# Designing a nanobody against a Listeria ArsD protein

The target was an ArsD family arsenic metallochaperone from Listeria: MIKIDYFYSPEKESEINLEIWQSFIDSGEEGLRIYQEYKNDIYNIQLHQVTSVDQNGFPGLVEDLLICNEMSALPILVVNHKVYQHGSFSLIEAIEDILDIGLSIQVEE

The starting nanobody, numbered sequentially along its chain: DVQLQESGGGLVQAGGSLRLSCAASGSISRFPLMGWWRQAPGKEREFVARITRLGITELADSVKGRFTISIDSAENTLALQMNRLKPEDTAVYYCFAFFIREYWGQGTQVTVSS

Predicted starting complex, target first:
Amino acid sequence: MIKIDYFYSPEKESEINLEIWQSFIDSGEEGLRIYQEYKNDIYNIQLHQVTSVDQNGFPGLVEDLLICNEMSALPILVVNHKVYQHGSFSLIEAIEDILDIGLSIQVEE
Amino acid sequence: DVQLQESGGGLVQAGGSLRLSCAASGSISRFPLMGWWRQAPGKEREFVARITRLGITELADSVKGRFTISIDSAENTLALQMNRLKPEDTAVYYCFAFFIREYWGQGTQVTVSS
């Protein structure tokens, strides 16, 4: 199982990135079946909005980043309870790497 | 299972126009991303255009101003309007859609003669 927790600022996050994430979540059991057939694995994806560094309930690793970098630590991508990347990175490339899929959406951006 | 079917390809003289369509099984609105790629003989597949479910579009520099990508939700189709066609646009054009994974159509041949 690939467990993904994505912590992001709704003011700064790309609508395309959120749409991609939301499509996995909204697909429900159909998405999990397609992914299992394609990659012989399952995913669990949760999105966490962060509107201030003072919010409660962050995992310790995420809380540590927010203490050190405040809102500039965002976005924070956690995969299987480890910080995969944070701050400035291509979400599309990260999804392709983590889920081993081709998205073909970044060629000309 | 997602199936994509292109139509509208053919032979056209330089300066002419063609409109490609891509029909998808199920509702087209479920795809956060759709687009067109093309492959000329002996070349790698290259990006032509994409559109998001929110209507944000991107076109390759080589086709900007000549090609327009659109979604017709009522007809459940993705379209590529190709104007002022050049011999360099000759290729097999592939419909692309993303939903959890990538899906490709079989391709439709576009041939532009001088």
């Amino acid at each position: 199982m690939i467990k993904i927790d994505y912590f992001y600022s709704p003011e700064k996050e790309s609508e395309i990135n959120l749409e991609i994430w939301q499509s996995f979540i909204d697909s429900g059991e159909e998405g999990l079946r397609i992914y299992q057939e394609y990659k012989n694995d399952i995913y669990n994806i949760q999105l966490h909005q962060v509107t201030s560094v003072d919010q409660n309930g962050f995992p310790g690793l995420v809380e540590d980043l927010l203490i050190c970098n405040e809102m500039s630590a965002l976005p924070i991508l956690v995969v299987n309870h480890k910080v995969y990347q944070h701050g400035s990175f291509s979400l599309i490339e990260a999804i392709e790497d983590i889920l081993d899929i081709g998205l073909s959406i970044q060629v000309e951006e | 299972d997602v199936q994509l079917q292109e139509s509208g390809g053919g032979l056209v003289q330089a300066g002419g126009s063609l409109r490609l369509s891509c029909a998808a099984s199920g509702s087209i609105s479920r795809f956060p991303l759709m687009g067109w790629w093309r492959q000329a003989p002996g070349k790698e597949r290259e990006f032509v255009a994409r559109i998001t479910r929110l209507g944000i579009t991107e076109l390759a520099d080589s086709v900007k101003g000549r090609f327009t990508i659109s979604i017709d939700s009522a007809e459940n189709t993705l379209a590529l309007q190709m104007n002022r066609l050049k011999p360099e646009d000759t290729a097999v054009y592939y419909c692309f859609a993303f939903f959890i994974r990538e899906y490709w159509g079989q391709g439709t041949q576009v041939t532009v003669s001088s």

All structures and outcomes here were computed by predicting and comparing complexes, not measured.

## CDR3 and the charged side chains

The first mutant changed nanobody phenylalanine 98 to tyrosine, in CDR3, where the ring lay against target Phe24, Ile101 and Leu103. Predicted affinity decreased sharply, and no reliable binding arrangement emerged. These greasy surroundings probably offered the added hydroxyl neither room nor a partner.

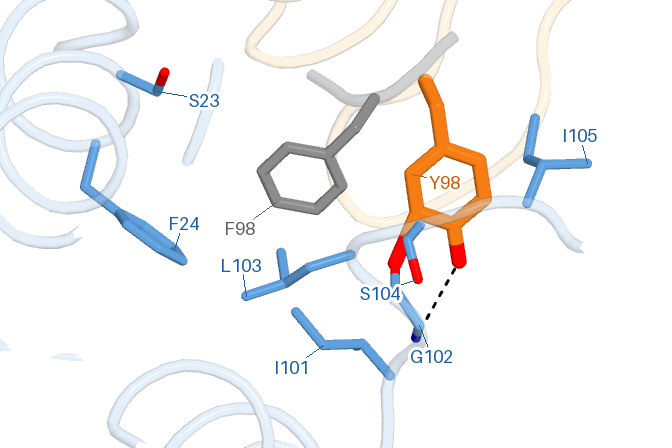
Phenylalanine 98 (gray, old) to tyrosine (orange, new), with target residues in blue, including Phe24, Ile101 and Leu103. Throughout, dashed lines are the polar contacts of just the one model drawn; a bond that most other predictions lack is treated as absent in the text.

Next came arginine 30 to glycine in CDR1 and arginine 50 to glutamate in CDR2. Arg30 had formed a salt bridge with target Glu30, while Arg50 grazed target Ile16. The mutant was a far poorer predicted binder and could not be placed with confidence. Losing the bridge or adding negative charge against an acidic target could each have contributed.

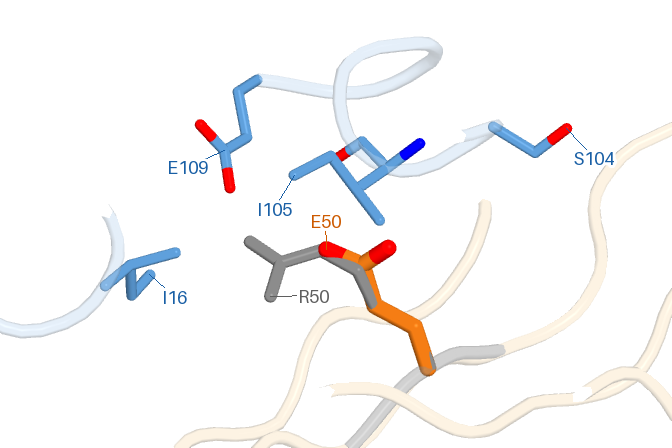
Arginine 50 to glutamate, overlaid on the earlier design's pose, with target Ile16, Ser104, Ile105 and Glu109.

Arginine 30 to serine was then paired with leucine 54 to arginine, at a CDR2 position that only brushed target Glu19. The modelled interface deteriorated. Arg54 leaned on that glutamate, but neighboring Arg53 stopped doing so, and Ser30 held no lasting contact. The missing salt bridge was a plausible cost.

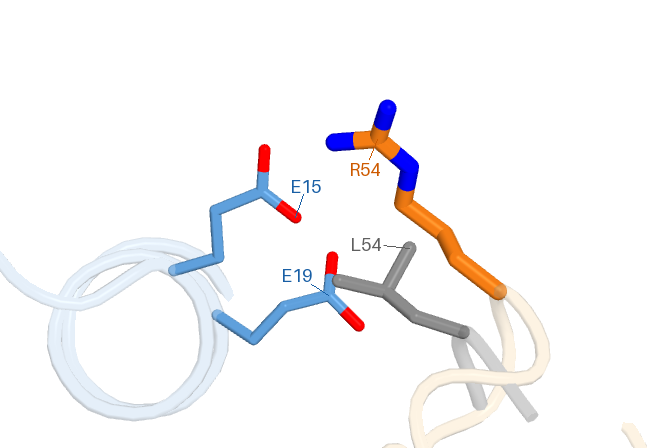
Leucine 54 to arginine, beside target Glu15 and Glu19.

Changing arginine 101 to histidine altered a CDR3 residue that rested on target Tyr38. By the model, this mutant was much less likely to bind, and its position was uncertain. Histidine may have been too short to lie along the aromatic ring.

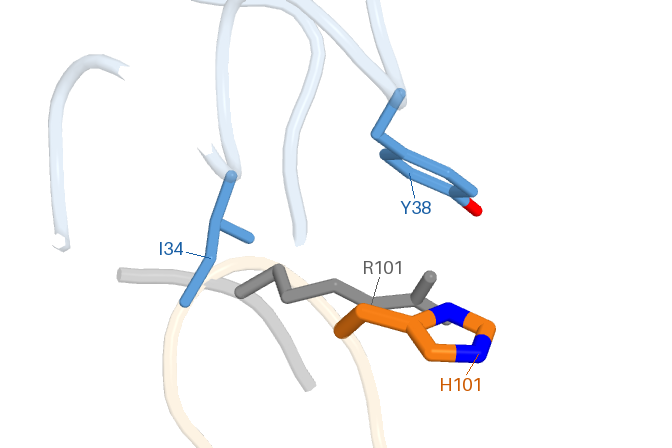
Arginine 101 to histidine, near target Ile34 and Tyr38.

## CDR2, CDR1 and the helix around target Glu19

In CDR2, threonine 52 to serine removed a methyl group from a residue touching target Ile16. The mutant ranked higher and became the working design. Ser52 kept that contact, while nanobody Leu33 gained it and Ile56 lost it. Leu54 settled against target Glu19, and in CDR3, Glu102 moved against target Tyr38 as Phe99 left target Glu30. The smaller side chain may have let the loops seat more comfortably.

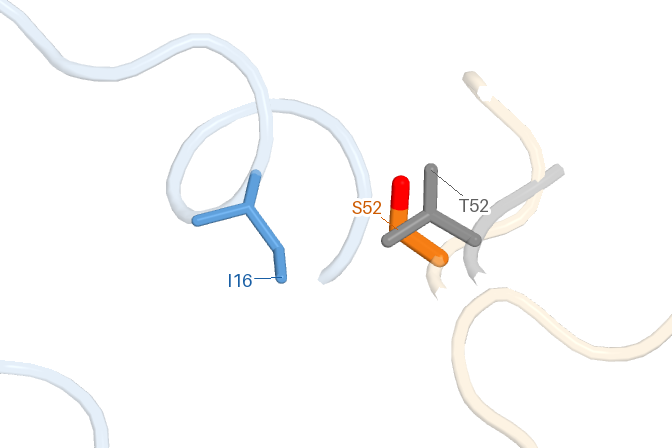
Threonine 52 to serine, next to target Ile16.

The same position, still against target Ile16, was changed from serine 52 to aspartate. Predicted affinity fell steeply, leaving no trustworthy complex. A carboxylate probably sat badly beside hydrophobic Ile16 and acidic Glu19 on the target.

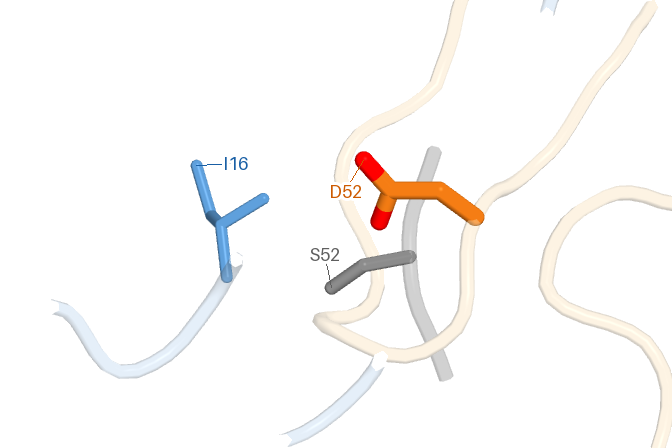
Serine 52 to aspartate, with target Ile16.

Proline 32 to valine, in CDR1, was combined with leucine 54 to arginine. The proline had touched target Ser23, and the leucine target Glu15 and Glu19. The modelled interface improved, and both substitutions entered the working design.

Val32 spanned target Glu19 and Ser23. Nanobody Ser52 traded target Ile16 for a hydrogen bond to Glu19, which also made backbone hydrogen bonds with Arg53 and Arg54, although its salt bridge to Arg53 disappeared. CDR2 thus seemed to cradle the carboxylate. Arg54 had earlier appeared in a lower-ranking pair, so neither substitution could take the credit alone.

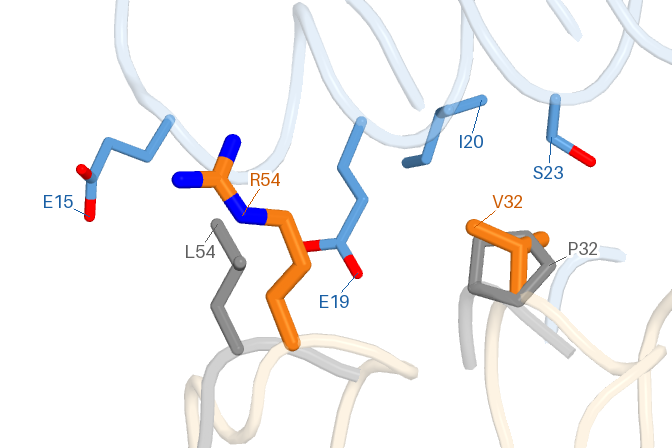
Proline 32 to valine and leucine 54 to arginine, facing target Glu15, Glu19, Ile20 and Ser23.

## Across CDR2 and CDR3

The following mutant carried isoleucine 56 to arginine and glutamate 102 to aspartate. Ile56 had covered target Glu15 and Ile16; Glu102 had touched and hydrogen-bonded to target Tyr38 and the Gly102 backbone. This was a poorer predicted binder. Arg56 formed a salt bridge with target Glu15 but left Ile16, Asp102 missed the backbone bond, and Arg53 lost its bond to target Glu19. The new charge pair apparently did not repay those losses.

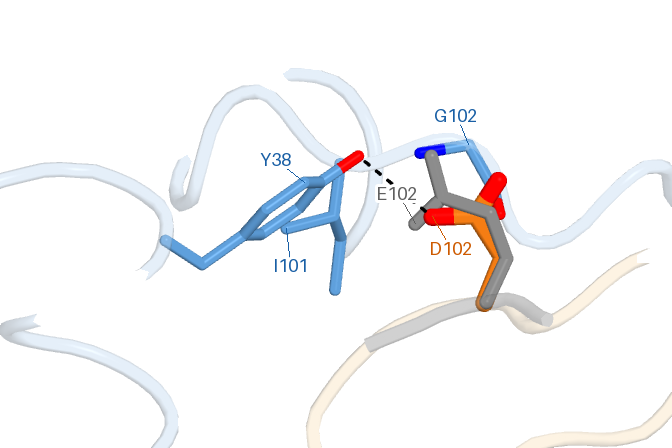
Glutamate 102 to aspartate, near target Tyr38, Ile101 and Gly102.

Isoleucine 56 to methionine came with phenylalanine 99 to threonine. Ile56 lay on target Glu15 and Ile16, and Phe99 on target Ser27 and Ile34. The pair ranked far lower, with no dependable docking. Threonine would cover much less of the helix than a ring, though flexible methionine might also have mattered.

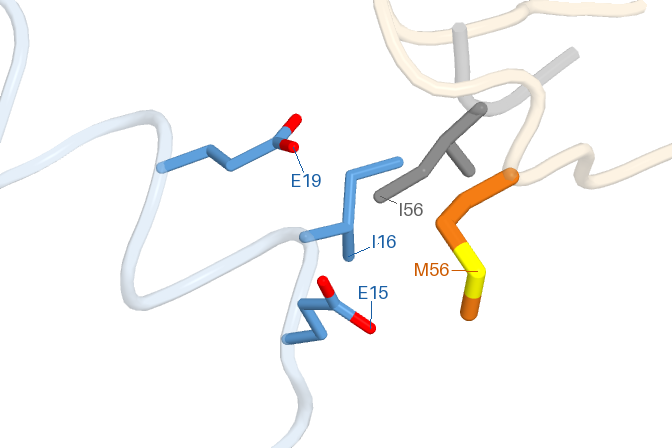
Isoleucine 56 to methionine, beside target Glu15, Ile16 and Glu19.

Within CDR3, phenylalanine 96 to leucine accompanied arginine 101 to lysine. The former residue had contacted target Leu103, the latter target Ile34 and Tyr38. Binding became much less likely by the model, which could not settle on an orientation. Both substitutions preserved general character but removed a flat group, suggesting that shape mattered.

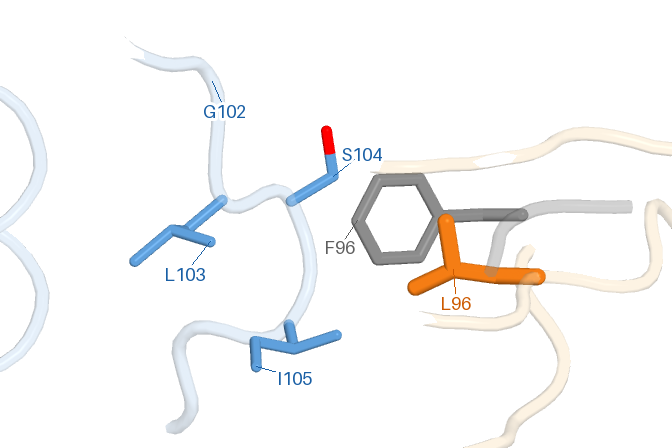
Phenylalanine 96 to leucine, along target Gly102, Leu103, Ser104 and Ile105.

Isoleucine 56 to tyrosine, facing target Glu15 and Ile16, was tested with phenylalanine 98 to leucine, facing target Phe24, Ile101 and Leu103. Predicted affinity decreased greatly, and the placement was unreliable. Leucine might have underfilled the hydrophobic site, or tyrosine crowded the helix.

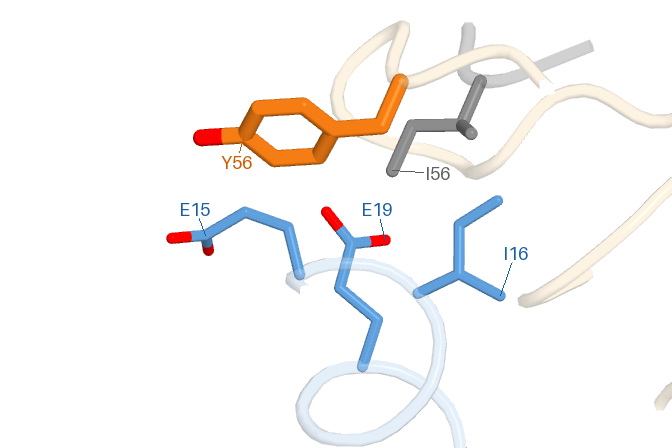
Isoleucine 56 to tyrosine, with target Glu15, Ile16 and Glu19.

Isoleucine 100 to leucine changed only the branching of a CDR3 side chain nestled among target Phe24, Ser27, Gly31, Ile34 and Tyr35. The modelled interface deteriorated severely, and no convincing complex remained. The hollow over target Gly31 probably required isoleucine's particular shape.

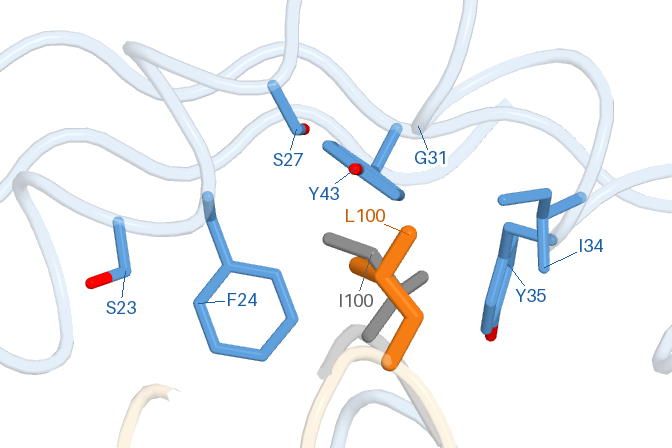
Isoleucine 100 to leucine, among target Phe24, Ser27, Gly31, Ile34 and Tyr35.

Arginine 53 to lysine was joined by glutamate 102 to tyrosine. Arg53 had made a backbone hydrogen bond with target Glu19, and Glu102 had bonded to target Tyr38 and Gly102. The result was a better predicted binder, and both substitutions were carried forward.

Lys53 preserved the backbone bond. Tyr102 took new partners, hydrogen-bonding to target Glu96 and lying against target Leu103. Nanobody Leu33 and Phe98 reached target Ile92, while Phe96 and Phe98 released Leu103. A ring with a hydroxyl plausibly suited this mixed greasy and acidic patch, although lysine's share was not separated.

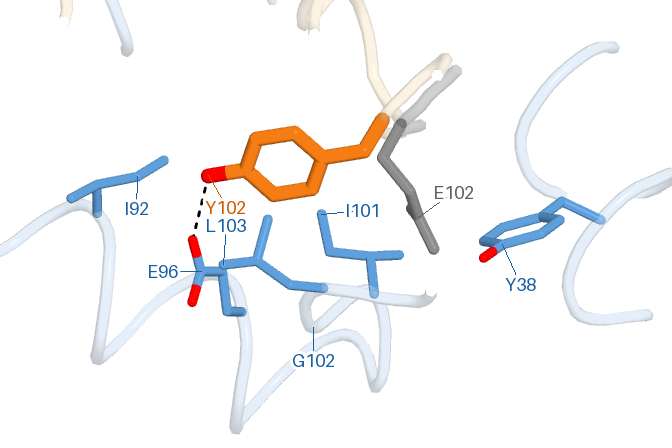
Glutamate 102 to tyrosine, with target Tyr38, Glu96, Gly102 and Leu103.

## Contacts of all three loops

In CDR1, valine 32 to histidine replaced a residue fitted against target Glu19, Ile20 and Ser23. This mutant ranked much lower than the working design. His32 touched target Ser23 and Phe24 instead, while Phe98 lost target Ile92 and Arg101 lost target Ile34. The bulkier, polar ring probably shifted the loops.

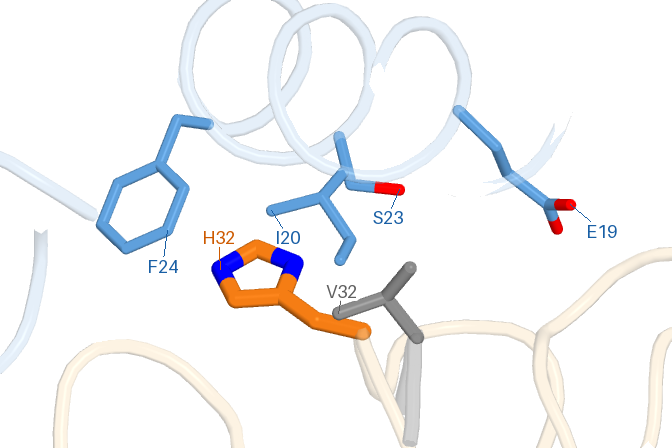
Valine 32 to histidine, against target Glu19, Ile20, Ser23 and Phe24.

Serine 52 to lysine and arginine 54 to tyrosine altered CDR2 residues that both hydrogen-bonded to target Glu19, Arg54 through a backbone bond. Predicted affinity dropped heavily, without a credible binding mode. Lysine may have overfilled a site that suited a small, neutral residue, but the tyrosine's effect was not isolated.

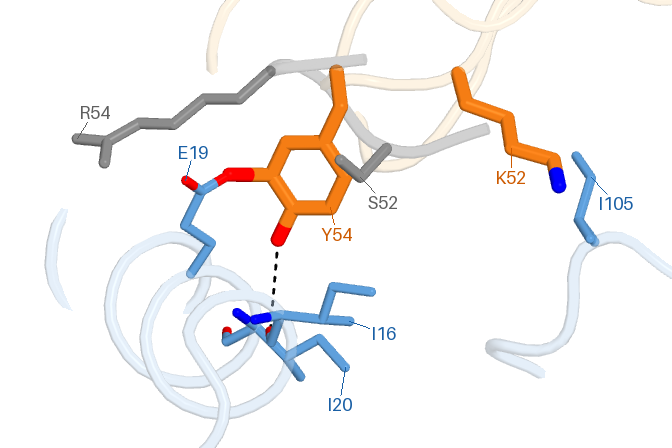
Serine 52 to lysine and arginine 54 to tyrosine, with target Ile16, Glu19, Ile20 and Ile105.

Arginine 50 to lysine was made alongside arginine 101 to serine. Arg50 had only skimmed target Ile92, whereas Arg101 lay along target Ile34 and Tyr38. The mutant was a much poorer predicted binder, with its location unresolved. Losing the long side chain at 101 was the likelier cause, consistent with the histidine result.

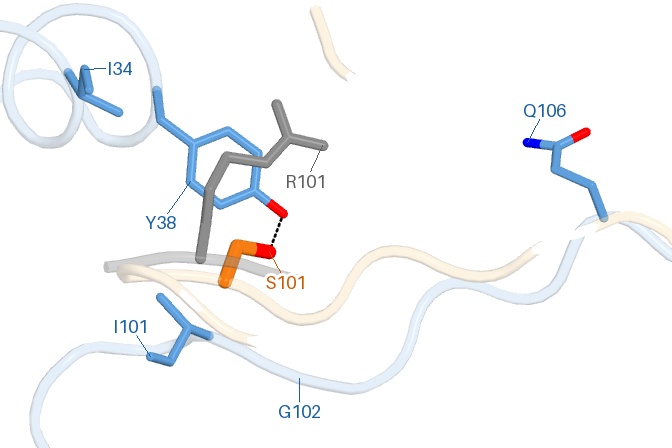
Arginine 101 to serine, near target Ile34 and Tyr38.

Tyrosine 102 to asparagine exchanged the CDR3 residue that engaged target Glu96 and Leu103. The modelled interface deteriorated markedly. Asn102 touched only target Gly102, and framework Trp37 and Trp104 both lost target Leu103. The tyrosine therefore seemed to provide reach and to support neighboring contacts.

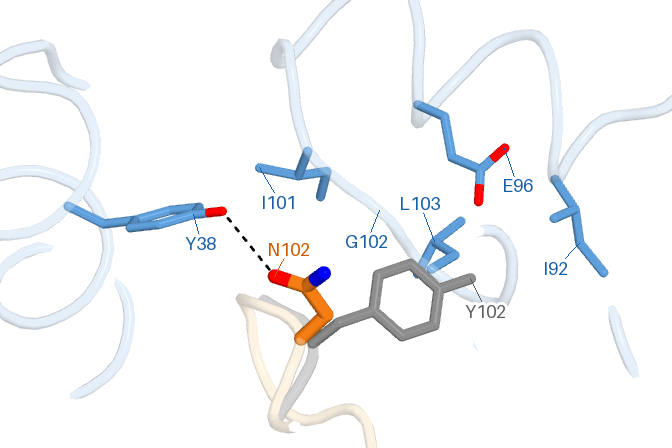
Tyrosine 102 to asparagine, with target Glu96, Gly102 and Leu103.

## What the predictions favor

The best design carried proline 32 to valine, threonine 52 to serine, arginine 53 to lysine, leucine 54 to arginine and glutamate 102 to tyrosine. It ranked far above the start, with a confidently modelled interface.

Its sequence was: DVQLQESGGGLVQAGGSLRLSCAASGSISRFVLMGWWRQAPGKEREFVARISKRGITELADSVKGRFTISIDSAENTLALQMNRLKPEDTAVYYCFAFFIRYYWGQGTQVTVSS

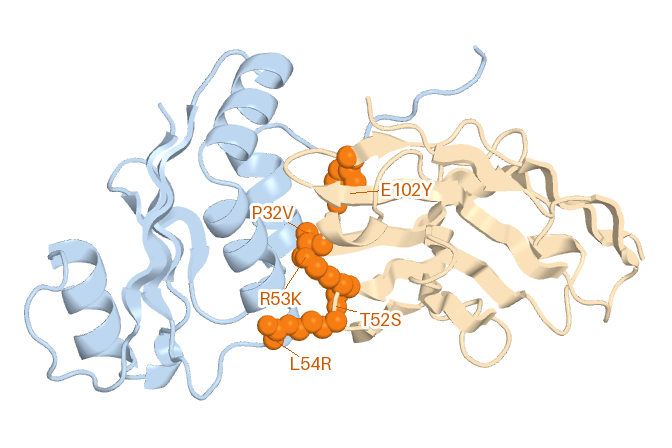
The final complex, with the target pale blue, the nanobody pale orange and the changed side chains as orange spheres.

The predictions favored a closely fitted CDR3: Phe98 against target Phe24, Ile92 and Ile101; Ile100 over target Gly31; Arg101 along target Ile34 and Tyr38; and Tyr102 reaching target Glu96 and Leu103. Even conservative substitutions fared badly here. Framework residues added cover over target Leu103 and Ile105.

Around target Glu19, the model preferred compact, hydrophobic Val32 and small, neutral Ser52, with backbone hydrogen bonds involving positions 53 and 54. Arg30, paired with target Glu30, and hydrophobic Ile56 and Phe99 appeared worth keeping, though they were changed only in combinations. The changes to avoid, by these predictions, were charge at 52, a bulky polar ring at 32, a hydroxyl at 98, altered branching at 100 and short side chains at 101 or 102.